Engineer: The target is a RidA family protein from Gammaproteobacteria, and the binder is a helical minibinder of 94 residues.

Target sequence: MNIGRHQTNERTSQVVVYNNVAYLCGQVAANADADITEQTKTMLAKVDALLDSVGSDRTRLLSATIFLKTMDDFAAMNSVWEQWLSAGHAPARACVQAAMARPELLVEISVTAAC

Starting binder: SLEAELEDLIREMREMVEELKRELGGKVSDEEVEAMYEQYRARAEDLLKIFDLEDPEQRKIVRAAFRQLRRDFQNAVDVLRERARNNGSRSRAQ

Predicted complex (target, then binder):
């Protein structure tokens, strides 16, 4: 019944764990002056780091919501995403266009995973 | 260093590939196994190129990503092993 909160500040926790589910804070690229391919790659590596921190991995993904600044980037983002996924373990996914918190950000992801 | 950790990861993946080839001998294409290895090696090398390695927080991200990539490579090897078992040894698997 306990809620675990990891890397918590005044506004967010990077991961919240409850009932063996990890809820990850929205992740964006490590360097926002990169193209969509590189932004997606560093974003997903940050997802990897959060999964690792709670003993989870890409075979345990439950859901993913991907926000794109423009749907013109859909194919390029998917190319990185499909290579990153563990074979046979794709999560329940939505991908939608959204206004981003900063204009240079092209992609953001919200993930839940079993842990 | 992260470069040394990358070299260790690449060595480990190469060792797993060579073991898989010996174990499955012809039940899985050597070309397919090598292509899988090259894909993972390139992804591992790319992590060092796309992060700012002078930032300690980004180095921590890369280390965690290496651990996750190693795990994922093991899973990919296991998928190929299971496929070969189903193709070549179905009667024994039952």
């Amino acid at each position: 019944m306990n809620i675990g909160r990891h890397q918590t500040n005044e506004r967010t926790s990077q991961v919240v764990v409850y009932n063996n589910v990890a809820y990850l804070c929205g992740q964006v690229a490590a360097n926002a002056d990169a193209d969509i391919t590189e932004q997606t790659k560093t974003m997903l590596a940050k997802v990897d780091a959060l999964l690792d921190s709670v003993g989870s991995d890409r075979t345990r993904l439950l859901s993913a919501t991907i926000f794109l600044k423009t749907m013109d980037d859909f194919a390029a983002m998917n190319s990185v995403w499909e290579q990153w996924l563990s074979a046979g373990h794709a999560p329940a996914r939505a991908c939608v266009q959204a206004a981003m918190a900063r204009p240079e950000l092209l992609v953001e992801i919200s993930v839940t995973a079993a842990c | 260093s992260l470069e040394a950790e990358l070299e260790d990861l690449i060595r480990e993946m190469r060792e797993m590939v060579e073991e898989l080839k010996r174990e499955l001998g012809g039940k899985v294409s050597d070309e397919e196994v090598e292509a899988m290895y090259e894909q993972y090696r390139a992804r591992a090398e790319d992590l060092l190129k796309i992060f700012d390695l002078e930032d300690p927080e980004q180095r921590k991200i890369v280390r965690a990503a290496f651990r996750q990539l190693r795990r994922d490579f093991q899973n990919a090897v296991d998928v190929l092993r299971e496929r070969a078992r189903n193709n070549g040894s179905r009667s024994r698997a039952q």

What is the site like?

Analyst: It spans helices and neighbouring loops of the target, mixing nonpolar A45, A49 and W84 with charged K41, D48, D52 and R58. All structures and effects on binding here come from a model's predictions, not from measurement.

Engineer: Each round is compared with the best design so far, the template. How does the binder replacement A65->P do?

Analyst: It ranks far worse. Binder A65, in helix 3, rests against target A45, and with proline the binder cannot be placed reliably. Proline lacks a backbone amide hydrogen and probably distorts the helix.

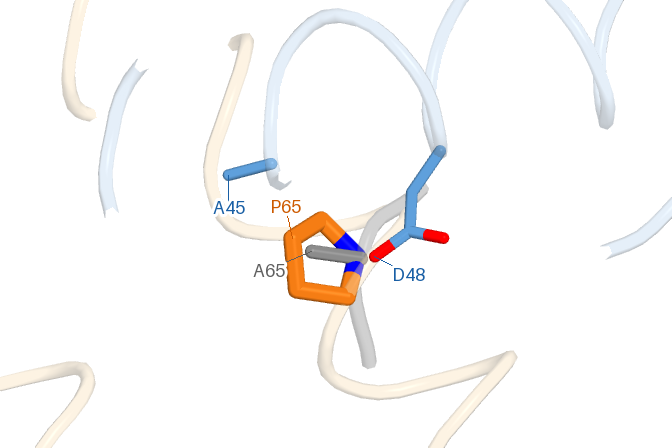
A65->P near target A45 and D48, with the old side chain gray, the new one orange and target residues blue. Only one of the repeated predictions is pictured each time, with dashes for its possible hydrogen bonds; the description keeps to bonds found in a majority of the models.

Engineer: What about R43->F, in helix 2?

Analyst: It ranks better and becomes the template. The arginine hydrogen-bonds to the backbone of target Q83 but sits near target R58, another positive charge. Phenylalanine instead lies against target K41 and W84, while binder Q39 gains a hydrogen bond to the target Q83 backbone. Less repulsion and more nonpolar packing plausibly both help.

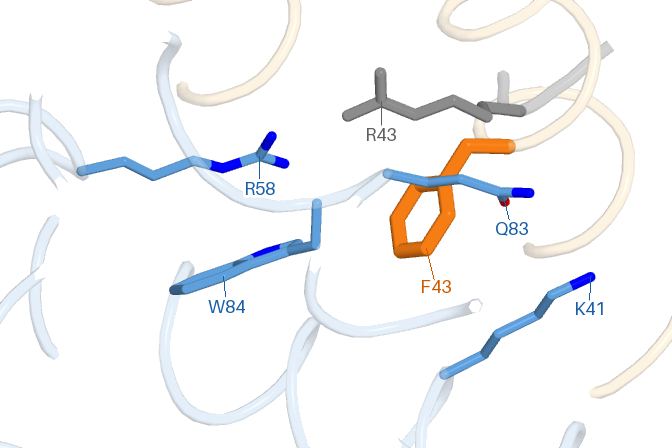
R43->F with target K41, R58, Q83 and W84.

Engineer: And L80->V, in helix 3?

Analyst: It scores level with the template, which stays. Neither side chain makes lasting contact with the target.

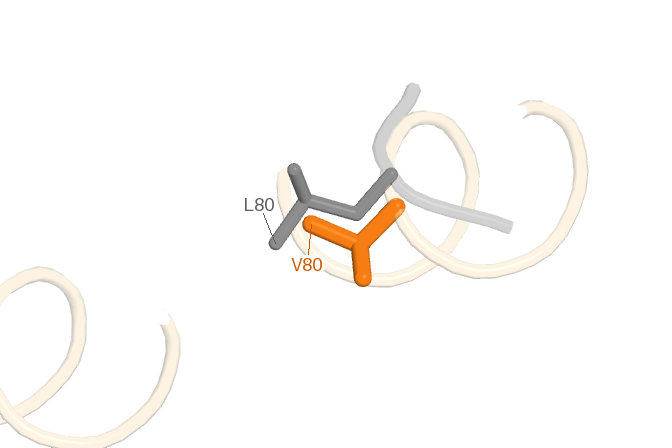
L80->V, with no target residue close enough to draw.

Engineer: What does L69->Q do in that helix?

Analyst: The ranking hardly moves, so it is not kept. Leucine only grazes target R58, whereas glutamine hydrogen-bonds to it. Binder Q39 loses its hydrogen bond and binder R67 its packing against target D52, which may offset the gain.

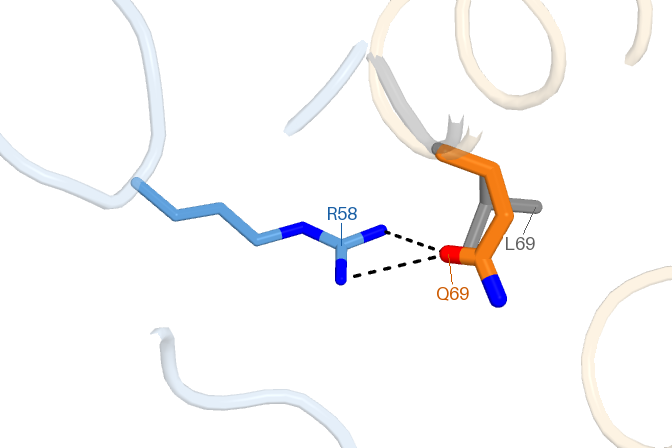
L69->Q beside target R58.

Engineer: Next door, how does Q68->S fare?

Analyst: The modelled interface deteriorates sharply. Glutamine lies across target D48, D52 and D57, hydrogen-bonding to D52 and the backbone of target S56. Serine reaches only target D48. It forms a hydrogen bond there, but seems too short to replace that network.

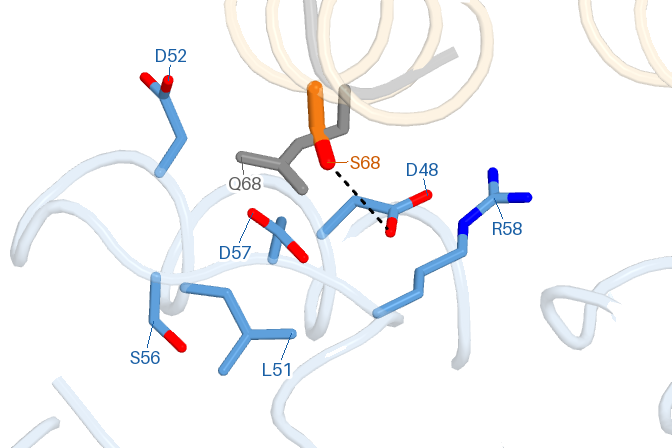
Q68->S with target D48, L51, D52, S56, D57 and R58.

Engineer: What happens with D46->N, in helix 2?

Analyst: It is expected to reduce affinity greatly. Aspartate forms a salt bridge with target K41, and the asparagine variant has no dependable predicted placement. The two side chains are nearly the same size, so the negative charge is probably what matters.

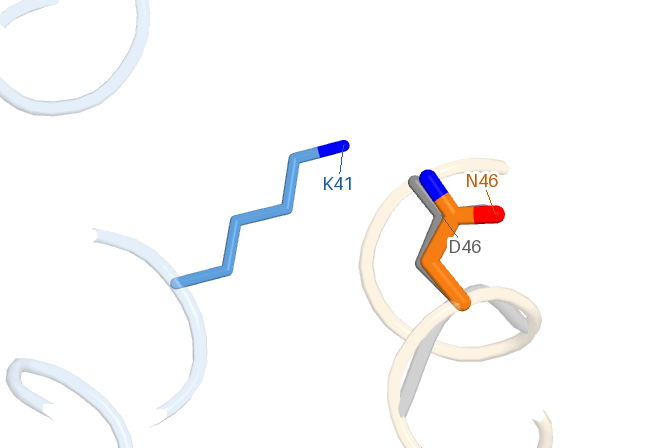
D46->N near target K41, with the variant laid onto the earlier design's pose.

Engineer: And E5->D, in helix 1?

Analyst: It ranks about the same and is left behind. Neither acid engages the target steadily.

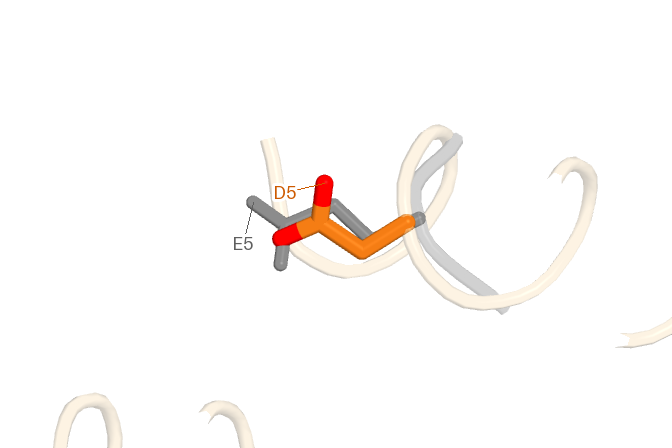
E5->D, with no target residue within drawing range.

Engineer: How about I50->A + Q68->S together?

Analyst: The pair scores far below the template. Binder I50, in helix 2, fits against target E38, K41 and T42, a surface alanine merely skims. Serine again contacts only target D48, and binder R71 trades its salt bridge with target D57 for one with target D52. Since Q68->S is very costly alone, the alanine's share is unknown.

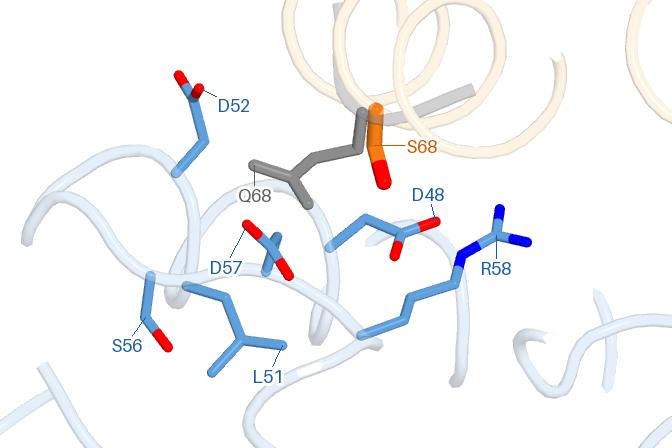
Q68->S amid target D48, L51, D52, S56, D57 and R58.

Engineer: What of the binder's Q58->N, in helix 3?

Analyst: There is no appreciable change, and the template stands. Either amide just brushes target A30, so shortening it has little to disturb.

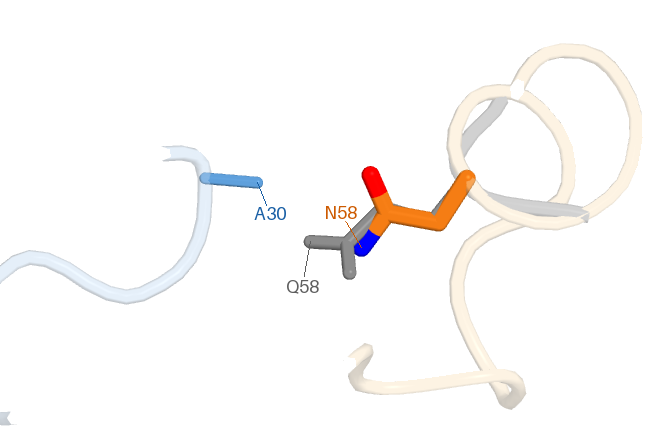
Q58->N beside target A30.

Engineer: What comes of L69->Q + D72->S, both in helix 3?

Analyst: The modelled interface improves, and both join F43 in the template. Binder Q69 hydrogen-bonds to target R58. Serine gives up the aspartate's salt bridge to that arginine, yet still touches it and keeps the hydrogen bond to target S86. Binder F43 gains contact with target V80 and Q83, though binder Q68 loses its hydrogen bond to target D52. L69->Q alone is neutral, so the serine appears to matter, by itself or in partnership. Perhaps its smaller size lets the helices settle differently.

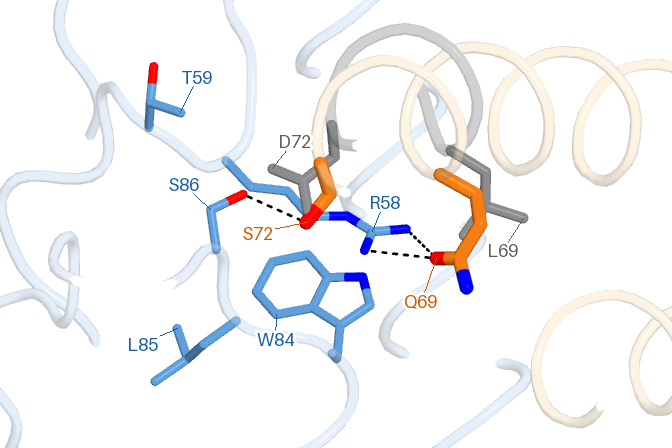
L69->Q + D72->S with target R58, T59, W84, L85 and S86.

Engineer: On that template, how does A65->N rank?

Analyst: It ranks worse. Alanine now nestles against target A45 and D48, and asparagine exchanges that packing for a hydrogen bond to D48. The likely lesson is that a new polar bond need not repay the loss of a snug fit.

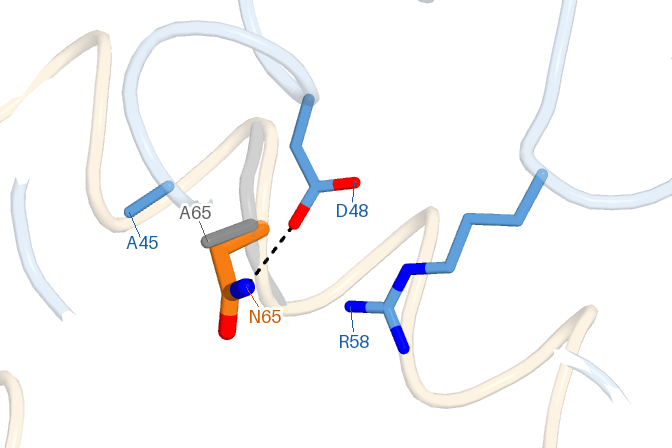
A65->N with target A45, D48 and R58.

Engineer: And L47->M, in helix 2?

Analyst: It roughly ties with the template, so leucine stays. Both side chains make only glancing contact with target K41 and A45.

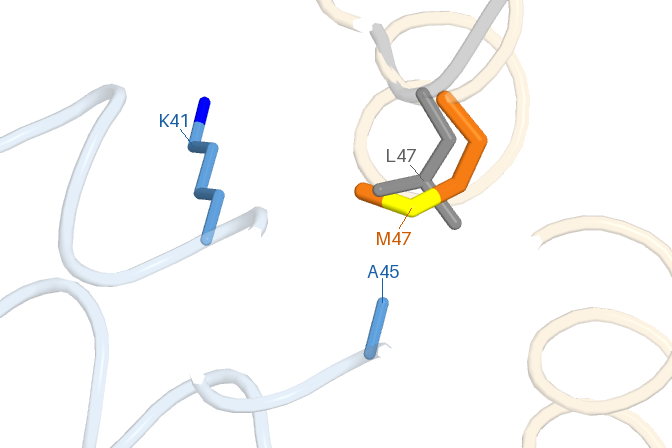
L47->M near target K41 and A45.

Engineer: What about F43->W + Q68->V?

Analyst: That ranks far worse. Tryptophan keeps the phenylalanine's partners and adds target L44. Valine touches target D48, D52 and R58, but its side chain cannot make the glutamine's hydrogen bond to the target S56 backbone. Binder N75 also loses its bond to the backbone of target A87. The serine result makes position 68 the likelier cause, but neither replacement is isolated.

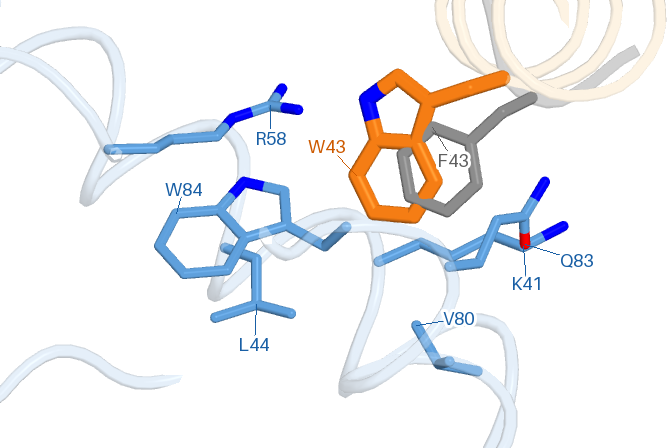
F43->W with target K41, L44, R58, V80, Q83 and W84.

Engineer: How does F51->Y + Q68->T compare?

Analyst: A large drop in affinity is predicted. In a binder loop, tyrosine retains the phenylalanine's contacts with target A30, T42 and A45 and adds a hydrogen bond to the T42 backbone. Threonine, like serine, bonds to target D48 and misses target S56 and D57. Lost reach would again fit, though tyrosine may contribute.

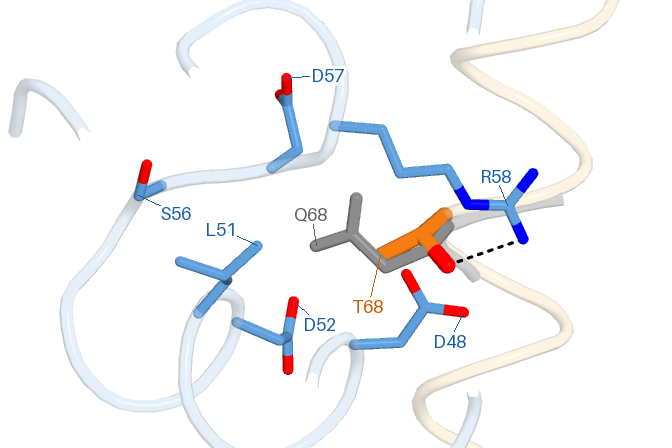
Q68->T with target D48, L51, D52, S56, D57 and R58.

Engineer: And F51->Y + A65->V?

Analyst: It scores below the template. Both positions keep their partners, so their own contacts do not explain the drop. Elsewhere, binder F43, I50 and I61 lose target V80, T42 and K46 respectively, while binder L47 gains packing. Added bulk may shift the binder, but neither replacement can be singled out.

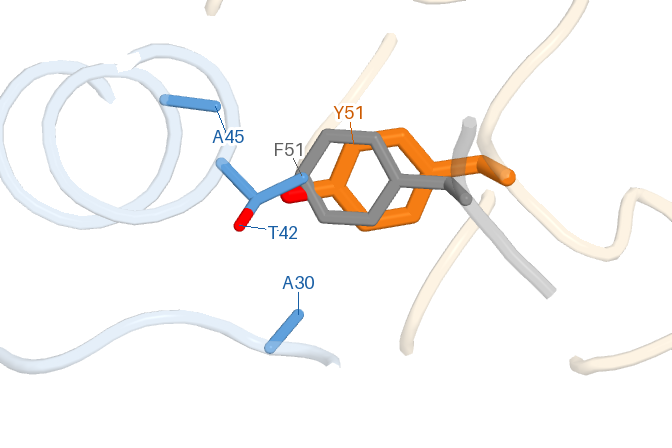
F51->Y with target A30, T42 and A45.

Engineer: What does R71->K do, in helix 3?

Analyst: The ranking is essentially unchanged, so arginine remains. In this template it only skirts target D52, S56 and D57. Lysine keeps the positive charge and leans on target D57, without evident benefit.

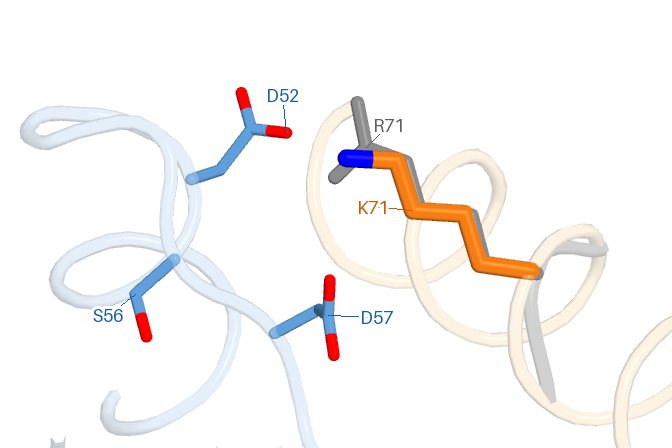
R71->K near target D52, S56 and D57.

Engineer: Which design is best overall?

Analyst: The one carrying R43->F + L69->Q + D72->S. It ranks far better than the start, and its interface is predicted with confidence.

Final binder: SLEAELEDLIREMREMVEELKRELGGKVSDEEVEAMYEQYRAFAEDLLKIFDLEDPEQRKIVRAAFRQQRRSFQNAVDVLRERARNNGSRSRAQ

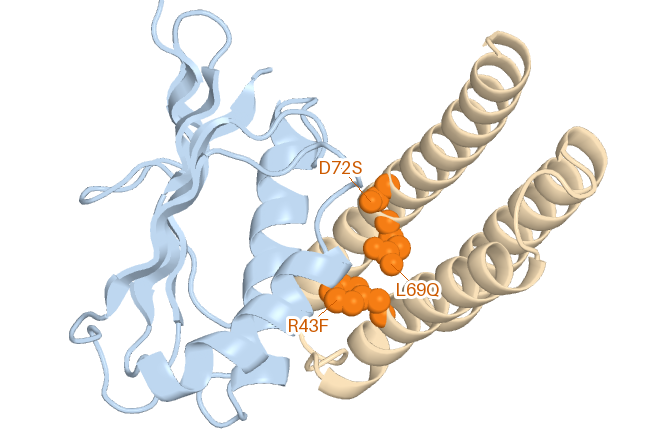
The whole final complex, with the target pale blue, the binder pale orange and side chains that differ from the start as orange spheres.

Engineer: So what does this target want from a binder?

Analyst: On helix 2, the predictions favor phenylalanine at 43, against target K41, V80, Q83 and W84, and a negative charge at 46 for target K41. Binder I50, F51 and I61 supply nonpolar packing around target T42 and A45, although their individual importance is not established.

On helix 3, they favor a small alanine at 65 and a long, polar glutamine at 68 that reaches the target S56 backbone. Glutamine at 69 paired with serine at 72 suits target R58 and S86.

They argue against arginine at 43 beside target R58, neutralizing 46, proline or added bulk at 65, and shorter side chains at 68. Conservative replacements at binder positions 5, 47, 58, 71 and 80, where contact is faint or absent, make little predicted difference.